# A nanobody against TonB, mutation by mutation

Our target is the energy transducer TonB from Burkholderiales.

Target sequence: MASHRFSLALTGSLLATLAFTTAVPAQAQTAQAAAVSSAETPKAYKVDAARHIYRVYADKIFKGKLPPLVHAIVVLEVDLDANGQVRDILMIRVPTHAPDVTATVRKMIQAASPLPAPRRLGGTKFTEVWLVDKSGRFQLDTLTEGQL

Starting nanobody, numbered sequentially along the chain: DVQLVESGGGSVQAGGSLRLSCAASGKLPDSVIRGWFRQAPGKEREGVAAGMAISSFRYYADSVKGRFTVSLDNAENTVYLQMNSLKPEDTALYYCAAQTSKYGLNLDPSHYDYWGQGTQVTVSS

Here is the predicted structure of the unmutated complex.
């Protein structure tokens, strides 16, 4: 008498097991990390912004230590509203020999908007240094793995 | 318009240390590259070390890597060269320089716009 109800439950659970194990932790962590920053200072916020840029452009990160001679260095200031939308990008130092790098870096920052909301700060500004290799891959000074 | 003045040179025995300073006469932005160069008698001027105040990145000649450290004090408008484990081969006239033209972080003397007069470093064996 009880065997008919057990057979139905066992059949349902076998199909669900194959779909279960592959999908969950990375997407949940990525979405949470991208949404809001808990940083209490602009210096701490800069780290959260840099990690966001690394998540957006994971395929473009230069892995390991950079060569002694870095192809192009871009120094800039990013201006954000309280929601993390990029309001402005001020170029402080641009590589005169590689103007294409400057244009690419500006576009990449604009496309990464919004950055994590600076909840504890409101609107904020931070300065960053983009260290761009000849391959077009980059590191941010805030998260650099150093130089050879 | 900007003048650079080196100090801290002198004579030292091999294995010793010296610290060079380079003060600028006017305020230089944090993004200006500051460098150290040297010239031994009969040799071409060569790059030693360079950096900028706004970045942790430094560039060193292979011959000094691990022994010399460039540092920048932007509040004092001064760049330093800490020279440890000195060798007779380090004997030279040392110059500081600044790159306001916007080339990359490098040790090419043709990319530097402003130069000091130099300070002598002599390392005896």
């Amino acid at each position: 008498m009880a065997s008919h109800r057990f057979s139905l439950a066992l059949t349902g659970s076998l199909l669900a097991t194959l779909a279960f194990t592959t999908a969950v932790p990375a997407q949940a962590q990525t979405a949470q990390a991208a949404a809001v920053s808990s940083a209490e200072t602009p210096k701490a916020y800069k780290v959260d912004a840099a990690r966001h840029i690394y998540r957006v452009y994971a395929d473009k990160i230069f892995k390991g230590k950079l060569p002694p001679l870095v192809h192009a260095i871009v120094v800039l200031e990013v201006d954000l509203d309280a929601n993390g939308q990029v309001r402005d990008i001020l170029m402080i130092r641009v590589p005169t020999h590689a103007p294409d790098v400057t244009a690419t870096v500006r576009k990449m920052i604009q496309a990464a908007s919004p950055l994590p909301a600076p909840r504890r700060l409101g609107g904020t500004k931070f300065t960053e240094v983009w260290l761009v290799d000849k391959s077009g891959r980059f590191q941010l000074d805030t998260l650099t793995e150093g130089q050879l | 318009d900007v003048q650079l003045v080196e100090s801290g040179g002198g004579s030292v025995q091999a294995g010793g240390s010296l610290r060079l300073s380079c003060a600028a006469s006017g305020k230089l932005p944090d993004s200006v590259i500051r460098g150290w160069f040297r010239q031994a008698p009969g040799k071409e001027r060569e790059g030693v070390a360079a950096g900028m105040a706004i970045s942790s990145f430094r560039y060193y000649a292979d011959s000094v890597k691990g022994r010399f450290t460039v540092s920048l004090d932007n509040a004092e408008n001064t760049v330093y060269l800490q020279m440890n484990s000195l060798k007779p081969e380090d004997t030279a006239l040392y110059y500081c320089a600044a790159q306001t033209s916007k080339y990359g972080l490098n040790l090419d003397p043709s990319h530097y716009d402003y130069w000091g007069q130099g300070t002598q470093v002599t390392v005896s064996s």

Every structure and effect we discuss comes from a prediction, and real binding may differ.

## 1. S31T and K102R

We begin with S31T and K102R, and the predicted effect is unfavorable for binding. In the binder's CDR1, Ser31 makes a backbone hydrogen bond to target Arg93, whereas threonine rests against target Ile92. In CDR3, Lys102 lies against Arg93 and bonds backbone to backbone with target Thr96, while arginine only grazes them. Both mutations look conservative, yet each gives up a hydrogen bond.

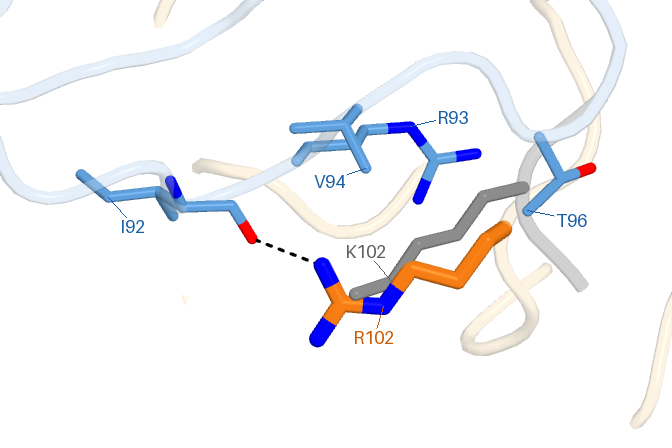
K102R near target Ile92, Arg93, Val94 and Thr96, with the old side chain gray, the new one orange and target residues blue. Each close-up shows one of several predicted models, with close polar atoms joined by dashes; the description keeps to bonds found in a majority of the models.

## 2. S55E and Y59R

With S55E and Y59R in CDR2, the binder is predicted to hold the target far less firmly, and no reliable pose emerges. In our incumbent, the best design so far, Ser55 touches target Val129 and hydrogen-bonds to Asp141, while Tyr59 covers target Pro68 and Leu69. Glutamate may repel the aspartate, and arginine may suit that nonpolar patch poorly.

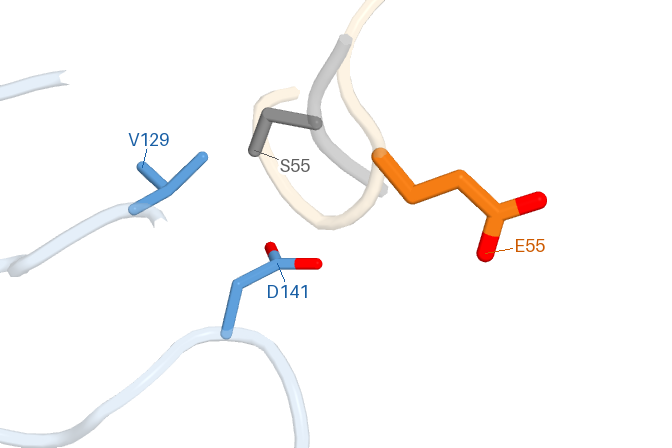
S55E laid onto the earlier design's pose, with target Val129 and Asp141.

## 3. F57L, Q99L and K102L

With F57L, Q99L and K102L, the modelled binder appears to bind less tightly. Its Phe57 reaches target Leu66, Val70, Leu131, Thr144, Gly146 and Gln147; leucine keeps only Leu131 and Gln147, suggesting that it underfills the site. In CDR3, Gln99's hydrogen bond to target Arg93 gives way to a backbone bond, and Leu102 touches target Val94 and Thr96 but lacks the bond to Thr96.

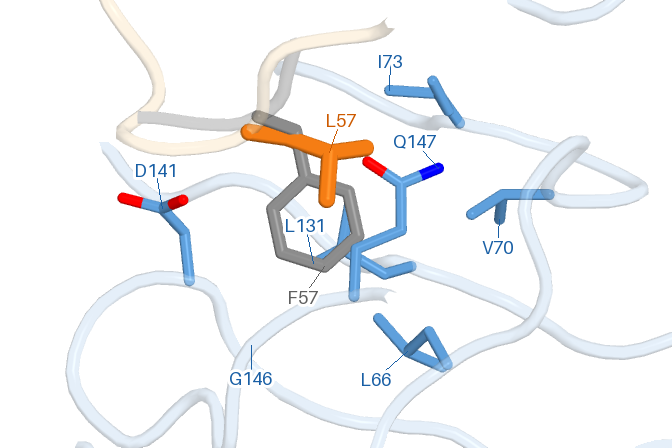
F57L among target Leu66, Val70, Ile73, Leu131, Asp141, Gly146 and Gln147.

## 4. V32W and M52W

Next come V32W and M52W, predicted to be strongly unfavorable for binding. The binder's Val32 only brushes target Arg93, and its Met52 sits against target Ile73. Perhaps there is no room for one or both tryptophans, but without a trustworthy pose we cannot tell.

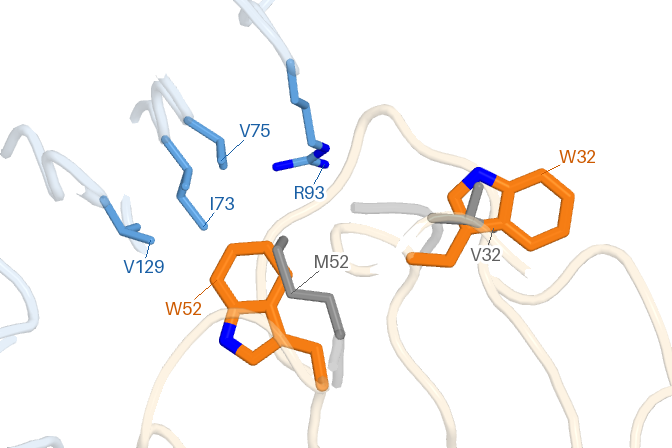
M52W and V32W with target Ile73, Val75, Arg93 and Val129.

## 5. F57R and K102L

With F57R and K102L, we expect a much weaker hold on the target, and the complex cannot be modelled confidently. Arginine would bring a charge among target Leu66, Val70 and Leu131, where the binder's phenyl ring sits. That seems costly, although replacing Lys102 also puts its contacts with target Arg93 and Thr96 at risk.

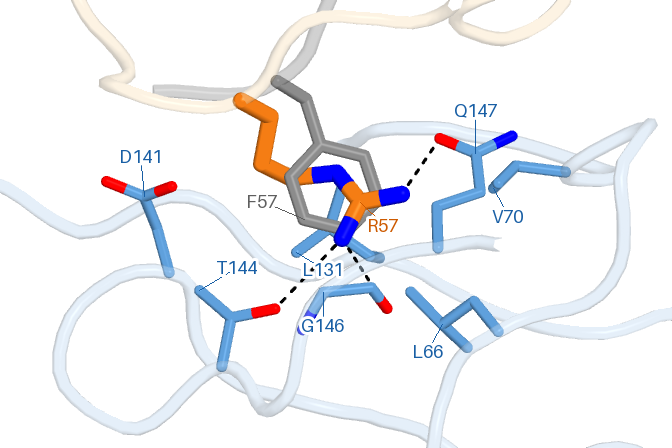
F57R near target Leu66, Val70, Leu131, Asp141 and Gln147.

## 6. V32I and S55K

With V32I and S55K, predicted binding appears far less tight, with no dependable pose. You might expect lysine at binder position 55 to pair with target Asp141. But variants carrying either charge here have now fared badly, so size may matter more. We cannot rule out the extra bulk of Ile32 near target Arg93.

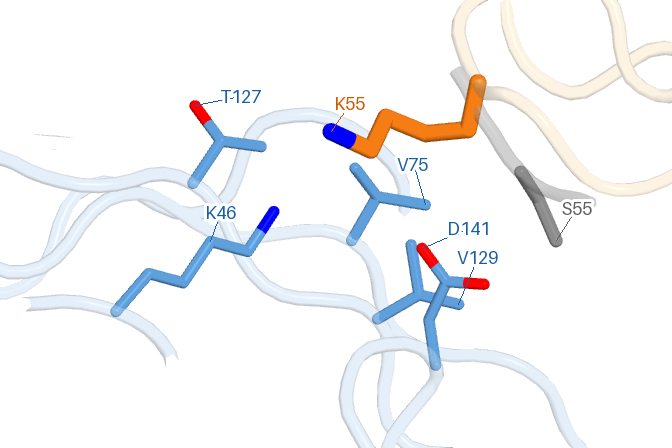
S55K with target Lys46, Val75, Thr127, Val129 and Asp141.

## 7. R58M and Y59I

For R58M and Y59I in CDR2, the predicted effect is strongly favorable, and this design becomes the incumbent. Locally, the binder actually loses contact: Met58 lacks Arg58's backbone bond to target Gln147, and Ile59 keeps target Pro68 but lets go of Leu69.

The gains appear in CDR3. The binder's Ser101 makes a backbone bond to target Thr96, Tyr103 meets target His97, and Leu105 bonds backbone to backbone with target Val70. Meanwhile, its Ser55 leaves target Val129 and its Lys102 leaves target Arg93. The pair may let the whole nanobody settle differently, though we cannot credit either mutation alone.

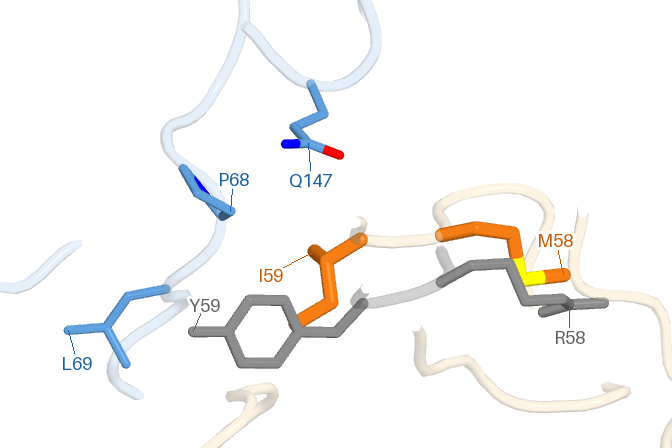
Y59I and R58M beside target Pro68, Leu69 and Gln147.

## 8. S55H and S101T

With S55H and S101T, the binder is expected to grip much less firmly, and its placement is uncertain. The incumbent's Ser55 bonds to target Asp141, and its Ser101 bonds through the backbone to target Thr96. Histidine could crowd the first site, or threonine's branch could disturb the CDR3 backbone.

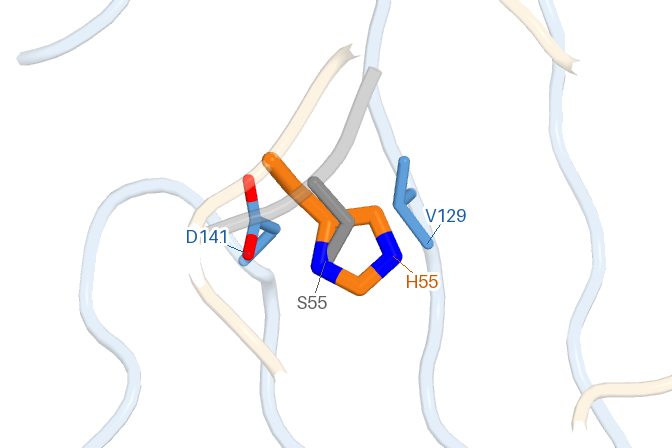
S55H beside target Val129 and Asp141.

## 9. M58R, I59Y and K102L

With M58R, I59Y and K102L, binding appears much looser in the prediction. This step restores the original CDR2, and the binder's backbone bonds from Tyr60, Ser101 and Leu105 to target Gln147, Thr96 and Val70 disappear. Leu102 leaves the backbone bonding that lysine had with target His97 and lies along Arg93, Val94 and Thr96. That fits the idea that positions 58 and 59 influence how CDR3 sits, though the leucine may share the blame.

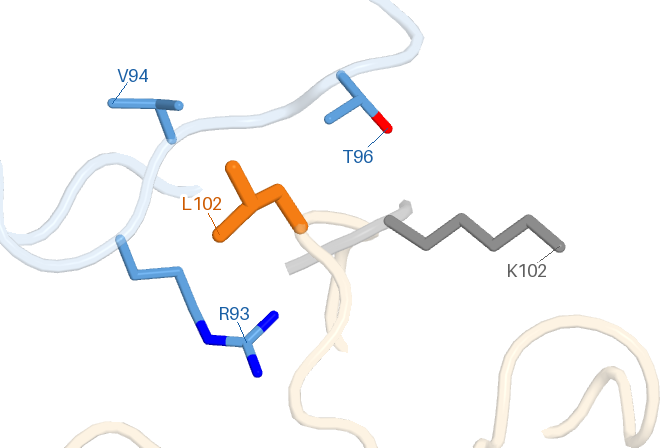
K102L alongside target Arg93, Val94 and Thr96.

## 10. I33Y and Y103F

Now take I33Y and Y103F, whose computed effect on binding is very unfavorable. In CDR1, Tyr33 keeps isoleucine's contact with target Arg93 and adds Ile73. But the binder's Phe103 loses the backbone bond to Arg93 and scarcely reaches target His97, and its Gln99 also releases Arg93. Extra packing apparently does not make up for disrupting the bonds around this arginine.

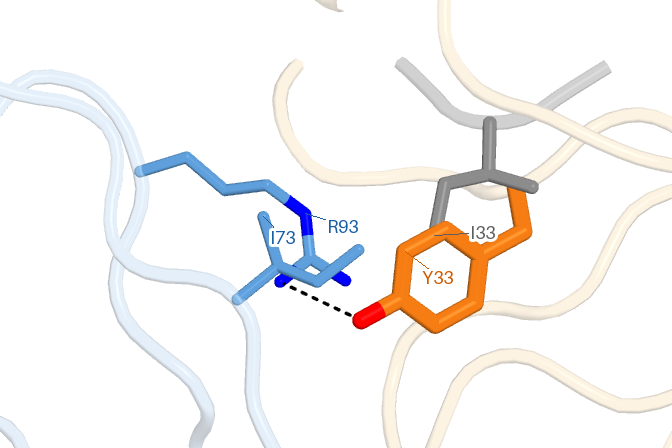
I33Y with target Ile73 and Arg93.

## 11. I33W and F57H

With I33W and F57H, the predicted hold is far weaker, and we get no credible pose. Tryptophan may be too large where the binder's Ile33 meets target Arg93. Histidine keeps a ring at binder position 57, but a smaller, more polar one, probably a poor match for target Leu66, Val70 and Leu131.

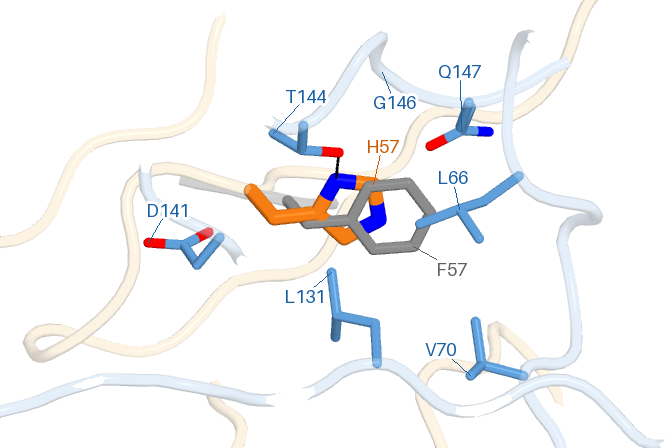
F57H near target Leu66, Val70, Leu131, Asp141 and Gln147.

## 12. S101H and L105I

With S101H and L105I in CDR3, the modelled binder appears to bind much less tightly and finds no convincing position. Its Leu105 normally nestles against target Val70 and Ile73 while bonding to the Val70 backbone. Isoleucine branches closer to the main chain and might upset that fit, or histidine might disturb the bond from binder position 101 to target Thr96.

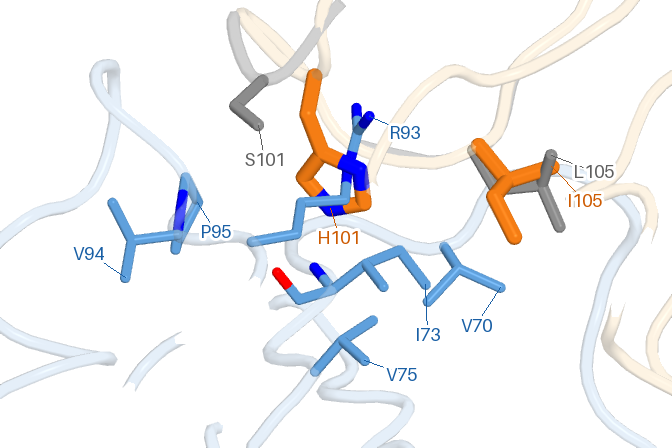
S101H and L105I laid onto the earlier design's pose, with target Val70, Ile73, Val75, Arg93, Val94 and Pro95.

## 13. S55L, S56K and L105I

For S55L, S56K and L105I, the prediction is strongly unfavorable for binding, with the pose unresolved. The binder's Ser55 and Ser56 both hydrogen-bond to target Asp141. Leucine has no hydroxyl to offer, and lysine may be too long for such a close approach. With Ile105 also present, we cannot single out a cause.

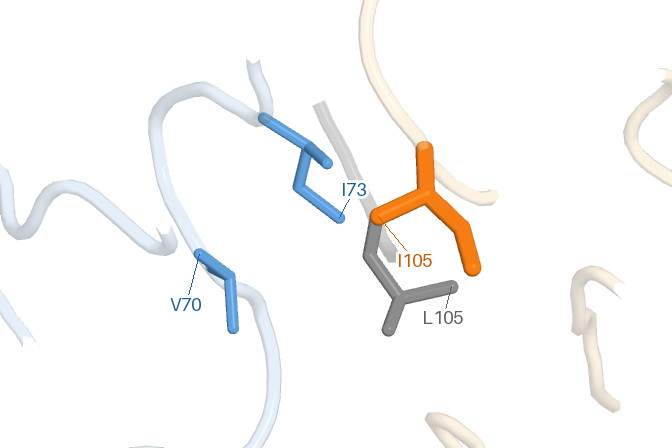
L105I beside target Val70 and Ile73.

## 14. V32A and Y103D

With V32A and Y103D, the binder is predicted to hold on far less firmly. Its Ala32, like valine, hardly meets target Arg93. Its Asp103 keeps the backbone bond to Arg93 but loses tyrosine's contact with target His97, and its Ser101 lets go of target Thr96. An acid near the arginine seems no substitute for the ring.

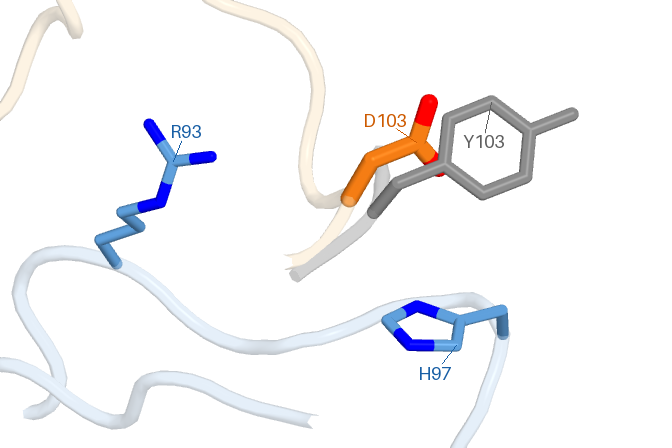
Y103D with target Arg93 and His97.

## 15. S31Y and N106L

With S31Y and N106L, computed binding appears far less tight. The binder's Tyr31 moves to target Ile92, abandoning Val75 and the backbone bond to Arg93. In CDR3, Leu106 touches target Ile73, whereas asparagine touched Leu69. The binder's Ser101 and Tyr103 also lose their backbone bonds to the target, suggesting that the larger nonpolar surfaces displace the loop.

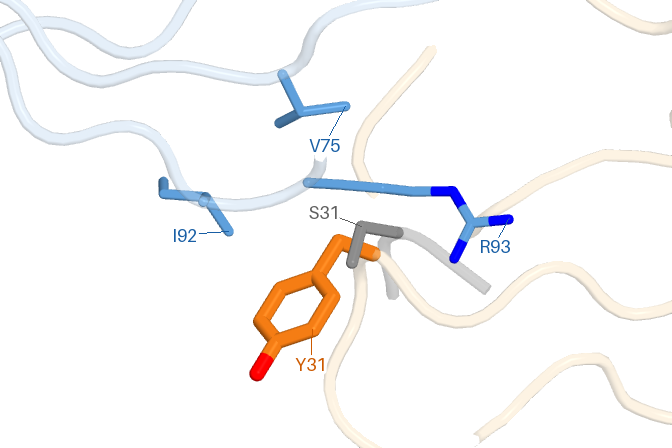
S31Y near target Val75, Ile92 and Arg93.

## 16. S55G, S56T and S101N

For S55G, S56T and S101N, the predicted effect is favorable, and we have a new incumbent. The binder's Gly55 gives up serine's bond to target Asp141, but Thr56 retains both backbone and side-chain bonding to it. Its Asn101 preserves the backbone bond to target Thr96, and its Met52 gains target Val75. Glycine may ease a tight turn, although these modest contact changes do not clearly explain the gain.

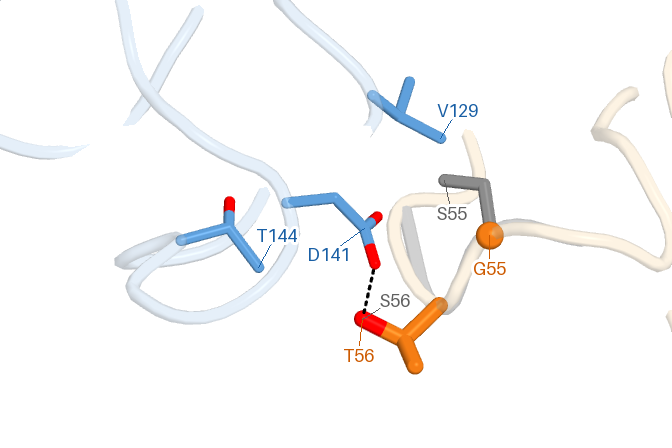
S56T and S55G with target Val129, Asp141 and Thr144.

## 17. I59F and K102G

With I59F and K102G, we expect a far looser hold on the target. The binder's Phe59 keeps target Pro68 and adds Gln147, while Gly102 keeps a backbone bond to target His97 and adds one to Thr96. Yet its Asn101 loses Thr96, and its Leu105 stops packing against target Val70. Glycine may slacken CDR3, or the ring at 59 may shift the binder.

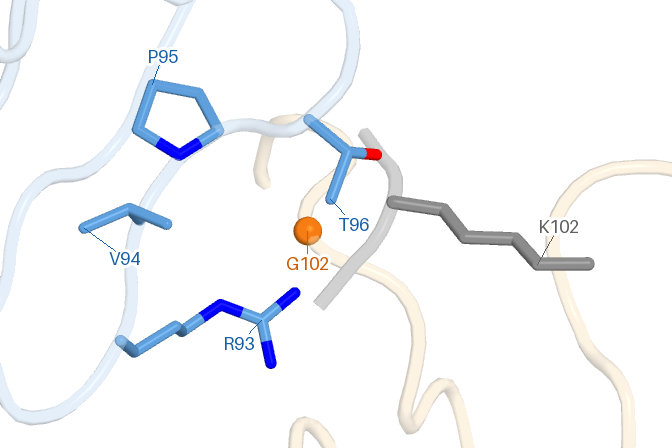
K102G along target Arg93, Val94, Pro95 and Thr96.

## 18. F57M and I59T

With F57M and I59T, the binder appears, by prediction, to bind much less tightly. Its Met57 still reaches target Leu131 but misses Leu66 and Val70 and loses a backbone bond to Asp141. Its Thr59 trades packing on target Pro68 for a hydrogen bond to that residue's backbone, and its Leu105 slips off target Ile73. The new polar contact apparently cannot repay these losses.

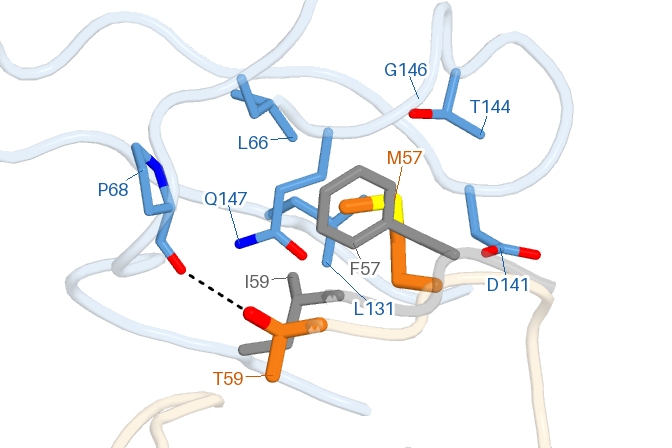
F57M and I59T with target Leu66, Pro68, Leu131, Asp141 and Gln147.

## What this target wants

Our best design is the one from step 16, carrying S55G, S56T, R58M, Y59I and S101N. It has a confidently modelled interface and is predicted to bind far better than the start.

Final sequence: DVQLVESGGGSVQAGGSLRLSCAASGKLPDSVIRGWFRQAPGKEREGVAAGMAIGTFMIYADSVKGRFTVSLDNAENTVYLQMNSLKPEDTALYYCAAQTNKYGLNLDPSHYDYWGQGTQVTVSS

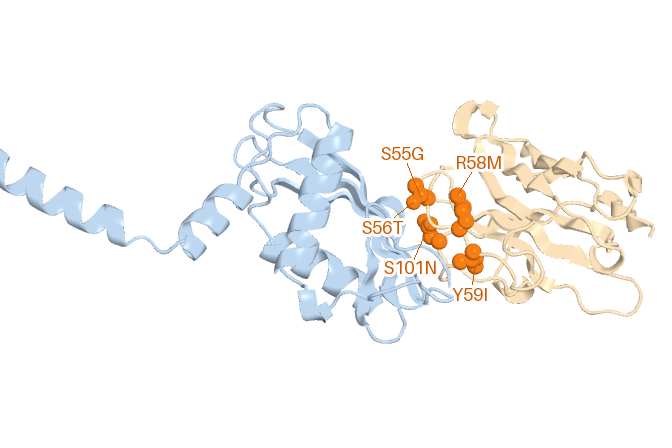
The final complex, with the target pale blue, the binder pale orange and side chains that differ from the start as orange spheres.

Because the mutations always came in groups, our preferences for single positions are inferences. The predictions favor well-fitted nonpolar side chains on the binder: Phe57 against target Leu66, Val70 and Leu131; Met52 and Ile54 around target Val75; Leu105 on target Val70 and Ile73; and Ile59, paired with Met58, at target Pro68.

They also favor a small residue at binder position 55 and a hydroxyl at 56, next to target Asp141. Target Arg93 is held by the binder's Ser31, Ile33, Gln99 and Tyr103, while its Asn101, Lys102 and Leu105 make backbone bonds to target Thr96, His97 and Val70.

They weigh against bulk or charge at binder position 55, larger residues at 31 and 33, and replacing Phe57, Lys102, Tyr103 or Leu105. Above all, the predictions favor keeping CDR3 seated, because a new local contact repeatedly fails to pay off when that loop loses its own.